Tuning a nanobody against a DUF7710 domain-containing protein

The target is a DUF7710 domain-containing protein from a Burkholderiales bacterium.

Target sequence: MNQTVWIFNGAGSRFPGGVFSSLEAAEDWVSTNKLSSVLTEYPVDIGVLDWASNNGYFTPKSSAQLTPSFIAGFTCASQSHFHFEEGVRA

Starting nanobody, numbered sequentially rather than by an antibody scheme: QVQLQESGGGLVQAGGSLRLSCAASGGTSSLYYMAWFRQAPGKAREFAAGINLIHRWTDYEDSVKGRFTISRDNAKNTMYLQMNSLKPEDTAVYYCAASEVGLGDNYKDPELYDYWGKGTQVTVSS

All structures and binding effects described here are computed, and none has been measured.

What happens when the nanobody's CDR3 takes the substitution E111R? The change is computed to be neutral, so the starting design stays. Glutamate and arginine alike only graze the target's Ser62 and Ala64, which may be why reversing the charge matters little here.

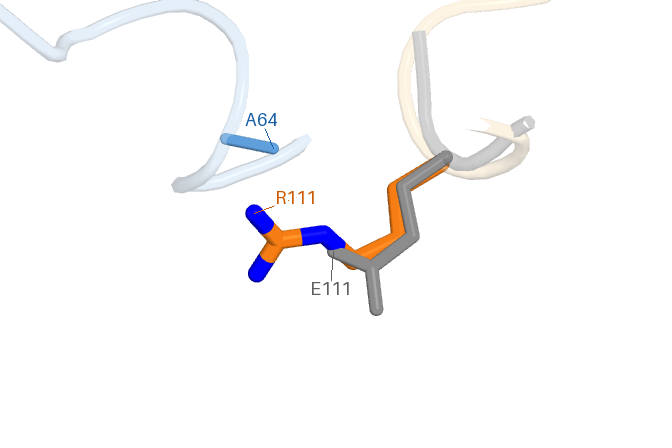
E111R beside target Ala64, with the old side chain in gray, the new one in orange and the target in blue. Throughout, dashed lines are the polar contacts of just the one model drawn; the discussion ignores those that don't recur across predictions.

How does a mutant with L53K in CDR2 and G102L in CDR3 fare? It is computed to be strongly unfavorable. Binder Leu53 has no lasting contact, whereas Gly102 forms a backbone-to-backbone hydrogen bond with target Thr75. Leucine might crowd that close approach, but the mutant cannot be placed reliably on the target, and either substitution could be responsible.

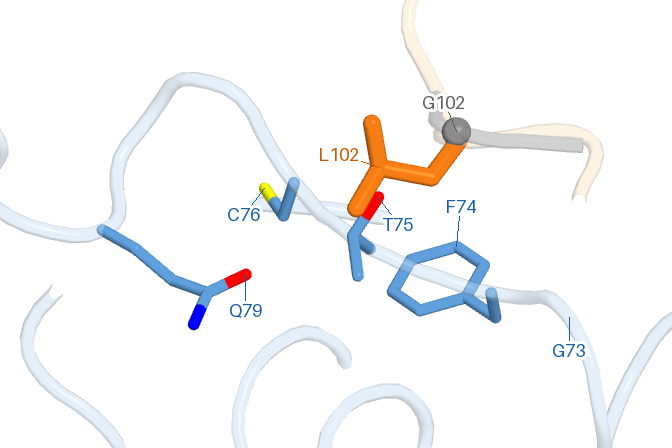
G102L overlaid on the earlier design's pose, near target Gly73, Phe74, Thr75 and Cys76.

What about G102Q together with D114Q, both in CDR3? This pair is computed to be unfavorable. Binder Asp114 makes a salt bridge with target Lys61 and a hydrogen bond to target Gln65. Neutral glutamine cannot form that salt bridge, though with the mutant's pose uncertain and Gly102 also replaced, the cause stays open.

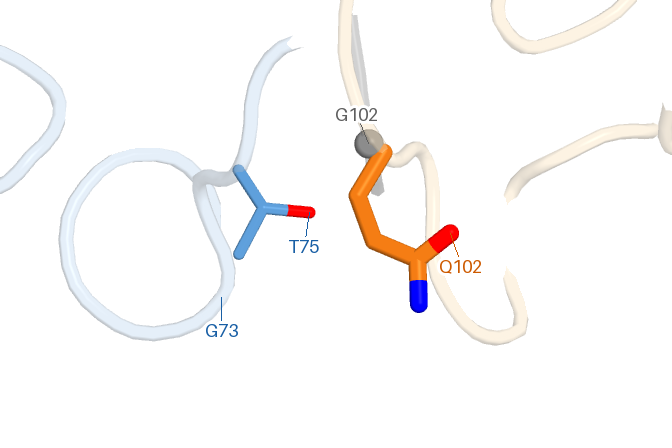
G102Q with target Gly73 and Thr75.

What does R56G do in CDR2? The substitution is computed to be favorable, and this mutant becomes the best design so far. Binder Arg56 lies against target His83 and hydrogen-bonds to it, and glycine gives up both contacts. In exchange, its neighbors engage target Arg14: Trp57 rests against it, Thr58 makes a backbone hydrogen bond, and Asp59 forms a salt bridge. Glycine's flexibility plausibly lets this stretch settle onto the target, so a residue with contacts of its own can still be worth replacing.

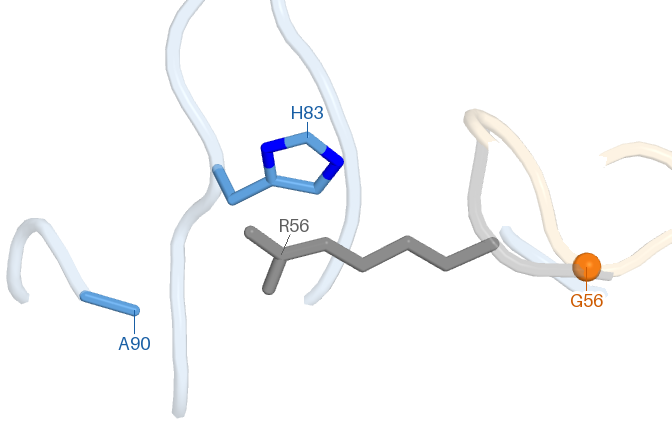
R56G with target His83 and Ala90.

With Gly56 in place, how does E111R turn out? Here it is computed to be unfavorable. Either side chain merely brushes target Ala64, so the contacts do not explain the result.

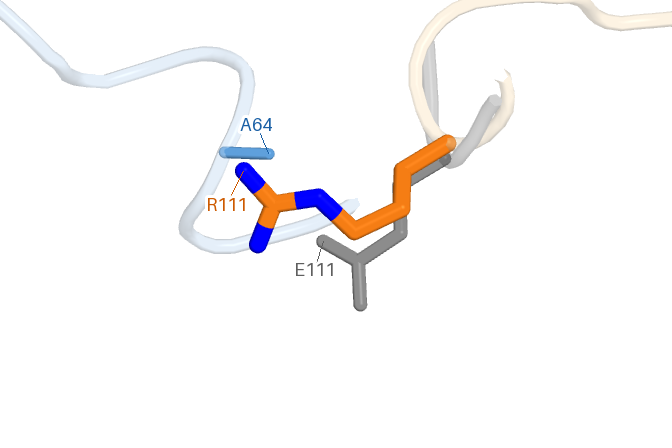
E111R next to target Ala64.

What follows from N106H in CDR3? A strongly unfavorable effect is computed. Binder Asn106 sits against target Ser69 and hydrogen-bonds to both its backbone and its side chain. The mutant has no dependable pose, and the larger histidine ring probably cannot reproduce the small amide's bonding geometry.

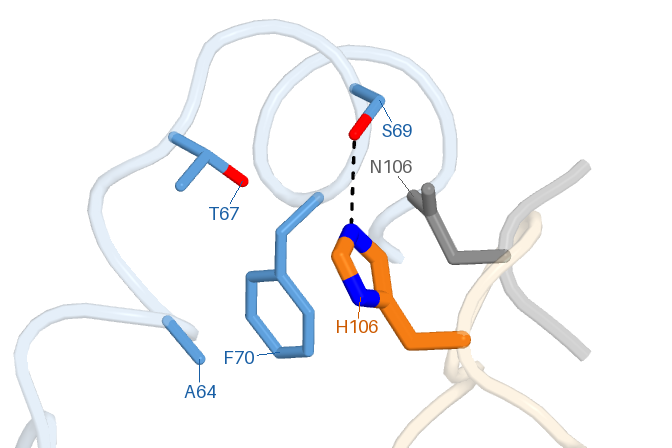
N106H among target Ala64, Thr67, Ser69 and Phe70.

How does the design respond to W57S in CDR2? The mutant is computed to be unfavorable. Binder Trp57 lies against target Asn9 and Arg14, while serine holds no steady contact. Binder Thr58 and Asp59 also release Arg14, and His55 leaves Asn9. New contacts from binder Leu103 to target Phe70 and from binder Asp105 to Arg14 apparently do not compensate. The broad indole ring seems to hold this part of CDR2 in place.

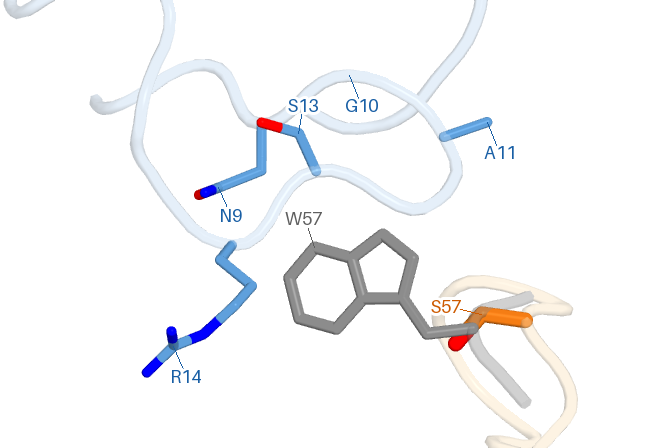
W57S with target Asn9, Gly10, Ala11, Ser13 and Arg14.

And if W57E is combined with G102N? That combination is computed to be unfavorable. Binder Asn102 keeps the backbone bond to target Thr75, leans on that residue and adds a hydrogen bond to the backbone of target Gly73. The pose shifts, bringing further CDR3 contacts with target Gln65, Cys76 and Ala77. Binder Glu57, however, finds no lasting partner, and CDR2 again lets go of target Asn9 and Arg14. Those losses may outweigh the gains, although the two substitutions cannot be separated here.

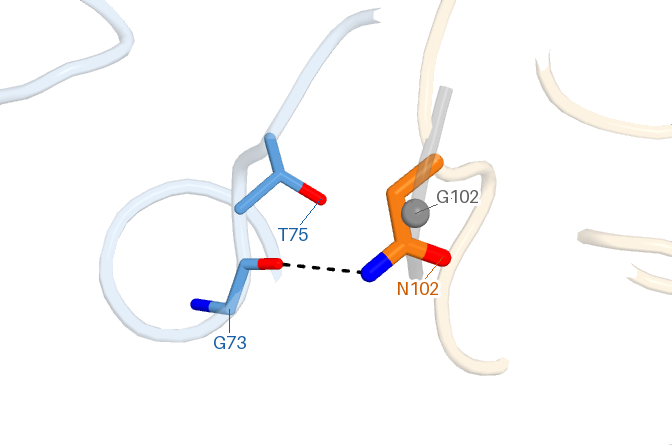
G102N with target Gly73 and Thr75.

What comes of D59Q in CDR2 plus E100K in CDR3? Together they are computed to be strongly unfavorable. Glutamine removes the charge that binder Asp59 uses to pair with target Arg14. Binder Glu100 has no steady contact at this stage, but it pairs with target Lys61 in the starting design, so a lysine might be repelled. Both ideas are tentative, since no trustworthy pose emerges.

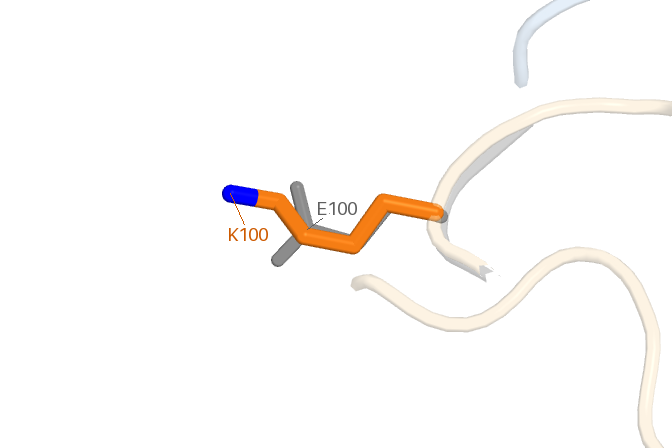
E100K overlaid on the earlier design's pose, with no target residue near enough to draw.

Where do N52D and T58V, both in CDR2, lead? They are computed to be favorable, and both join Gly56 in the best design so far. Binder position 52 has no stable target contact before or after, and Val58 keeps the bond to target Arg14, which uses the binder's backbone. The differences lie elsewhere: binder Trp57 gains a hydrogen bond to the backbone of target Gly10 and touches target Ala11, binder Glu100 regains target Lys61, and binder His55 leaves target Asn9. The benefit looks indirect, perhaps a matter of loop shape, and cannot be assigned to either substitution alone.

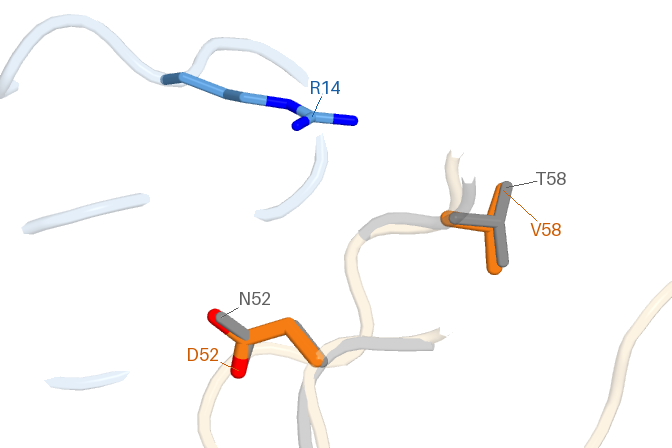
T58V and N52D with target Arg14.

What if V58T is paired with V101A in CDR3? The result is computed to be unfavorable. Binder Thr58 retains the backbone bond to target Arg14. Binder Val101 nestles against the target's Phe58, Phe70 and Phe74, but alanine no longer reaches Phe58. Binder Trp57 also loses target Ala11, while binder Ile54 and Asp114 gain packing. Poorer filling of the aromatic patch is a likely cost, though undoing T58V may contribute.

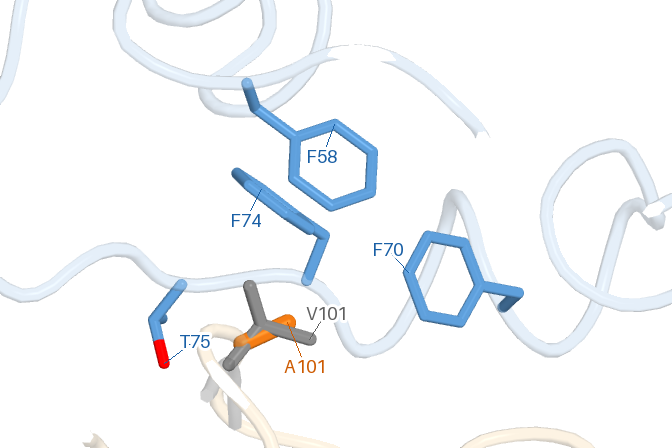
V101A with target Phe58, Phe70, Phe74 and Thr75.

How do P110E and E111R behave together in CDR3? The pair is computed to be favorable and is carried into the best design so far. Binder position 110 makes no steady contact as proline or glutamate, while Arg111 now rests against target Ala64. Because E111R alone is neutral or unfavorable in earlier designs, its effect seems to depend on context. Removing the rigid proline may help arginine settle, or P110E may supply the benefit itself.

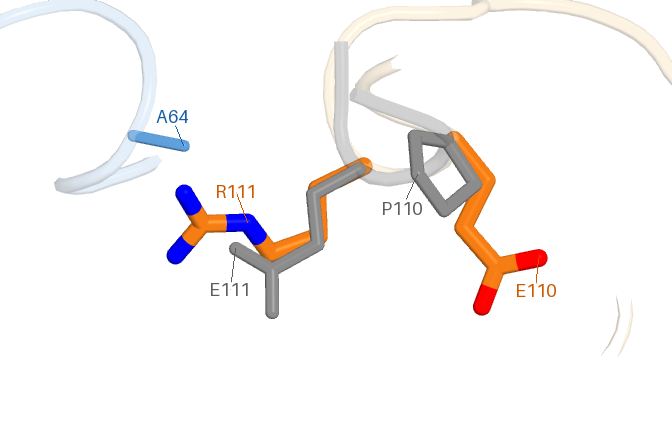
E111R and P110E with target Ala64.

What is the effect of W57S with V101G? It is computed to be strongly unfavorable. The mutant lacks both the indole that meets target Asn9, Gly10 and Arg14 and the valine that meets the target's phenylalanines, and it cannot be positioned with confidence. Stripping side chains from both loops probably leaves too little to hold either patch.

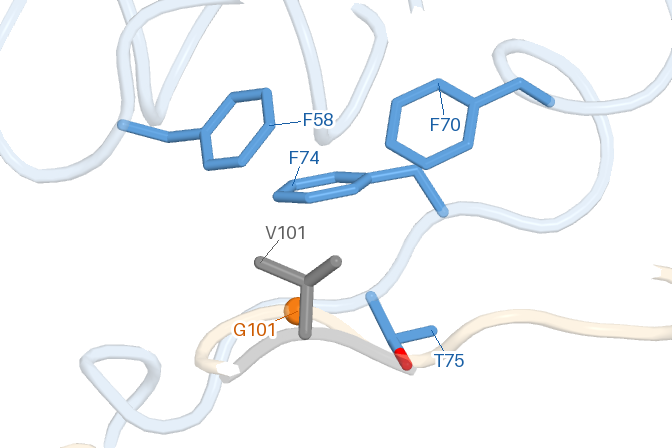
V101G with target Phe58, Phe70, Phe74 and Thr75.

What does L112F bring to CDR3? This mutant is computed to be strongly unfavorable. Like leucine, phenylalanine contacts target Ala64 and Phe70, and binder Asp114 gains a hydrogen bond to target Gln65. Over in CDR2, however, Trp57 loses target Asn9 and Gly10, and Val58 loses its bond to target Arg14. The bulkier ring may nudge the whole nanobody, so that a locally conservative change is paid for elsewhere.

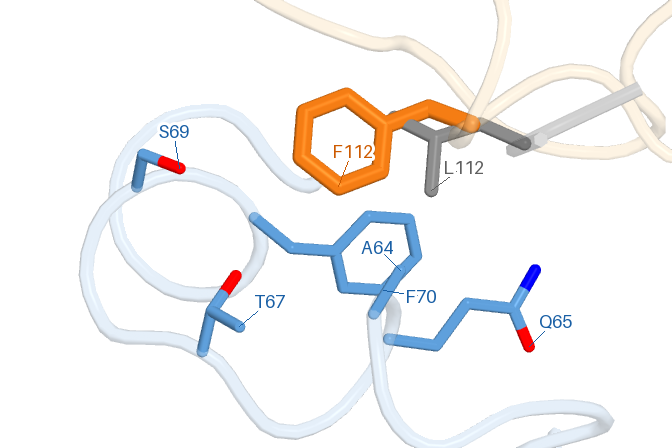
L112F among target Ala64, Gln65, Thr67, Ser69 and Phe70.

How do the adjacent substitutions V101Q and G102Q fare? Their joint effect is computed to be strongly unfavorable. Binder Gln101 touches target Phe58 and Phe74 but misses Phe70. Binder Gln102 preserves the backbone bond to target Thr75, yet binder Gly104 loses its own to target Gly73, while binder Ile54 picks up target His81. A polar amide probably suits the aromatic patch poorly, and the added bulk may disturb the backbone pairing.

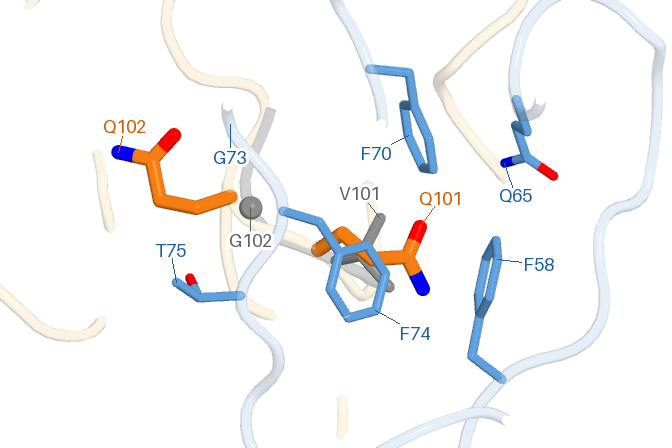
V101Q and G102Q with target Phe58, Phe70, Gly73, Phe74 and Thr75.

What happens with I54V and D59Y in CDR2? The mutant is computed to be strongly unfavorable. Binder Val54 keeps the backbone hydrogen bond to target His83 but rests on target His81 instead of Ala77. Binder Tyr59 has no steady contact, so the salt bridge to target Arg14 disappears, and binder Trp57 and Val58 lose that arginine too. Binder Asp105 pairs with it instead. Releasing Arg14 from CDR2 is a plausible cause, though I54V may share the responsibility.

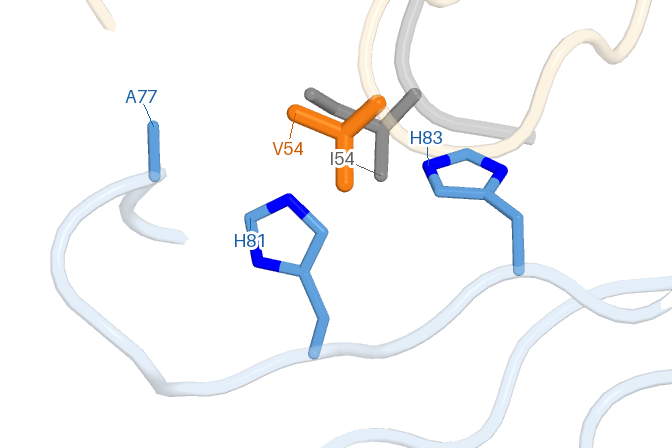
I54V with target Ala77, His81 and His83.

The best design overall carries N52D, R56G, T58V, P110E and E111R. It is computed to be far more favorable than the starting nanobody, with moderate confidence in its predicted interface.

Final sequence: QVQLQESGGGLVQAGGSLRLSCAASGGTSSLYYMAWFRQAPGKAREFAAGIDLIHGWVDYEDSVKGRFTISRDNAKNTMYLQMNSLKPEDTAVYYCAASEVGLGDNYKDERLYDYWGKGTQVTVSS

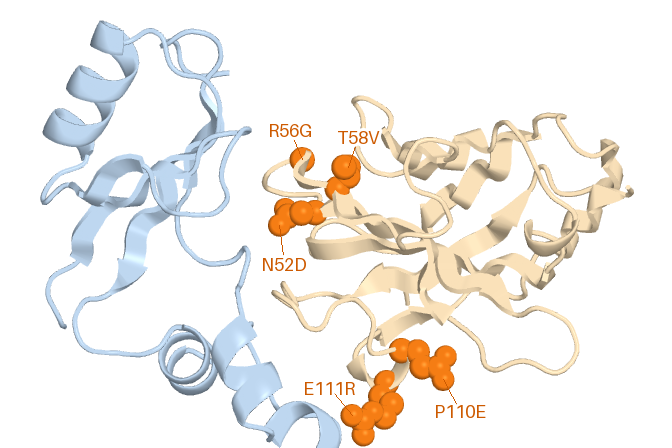
The final complex, with the target in pale blue, the binder in pale orange and the side chains that differ from the start as orange spheres.

The predictions favor a binder that holds two regions of this target at once. In CDR3, they favor medium-sized aliphatic side chains: Val101 against the target's Phe58, Phe70 and Phe74, and Leu112 against its Ala64 and Phe70. Binder Gly102 and Gly104 pair with the target backbone at Thr75 and Gly73, the small amide of Asn106 bonds to target Ser69, and acidic Glu100 and Asp114 meet target Lys61. Alongside them, Tyr32 of CDR1, which is never varied, covers target Thr75 through Ala77.

In CDR2, the predictions favor a hold on target Arg14, with glycine at 56, a large aromatic at 57, the backbone of 58 and an acid at 59. Binder Ile54 and His55 add contacts with target Ala77, His83 and Val38. The pairs N52D with T58V and P110E with E111R are each best kept together. The predictions argue against serine at binder position 57, histidine at 106 and phenylalanine at 112. Less certainly, since these changes only come in pairs, they also argue against a smaller or polar residue at 101, a side chain at 102, and loss of the negative charge at 59, 100 or 114.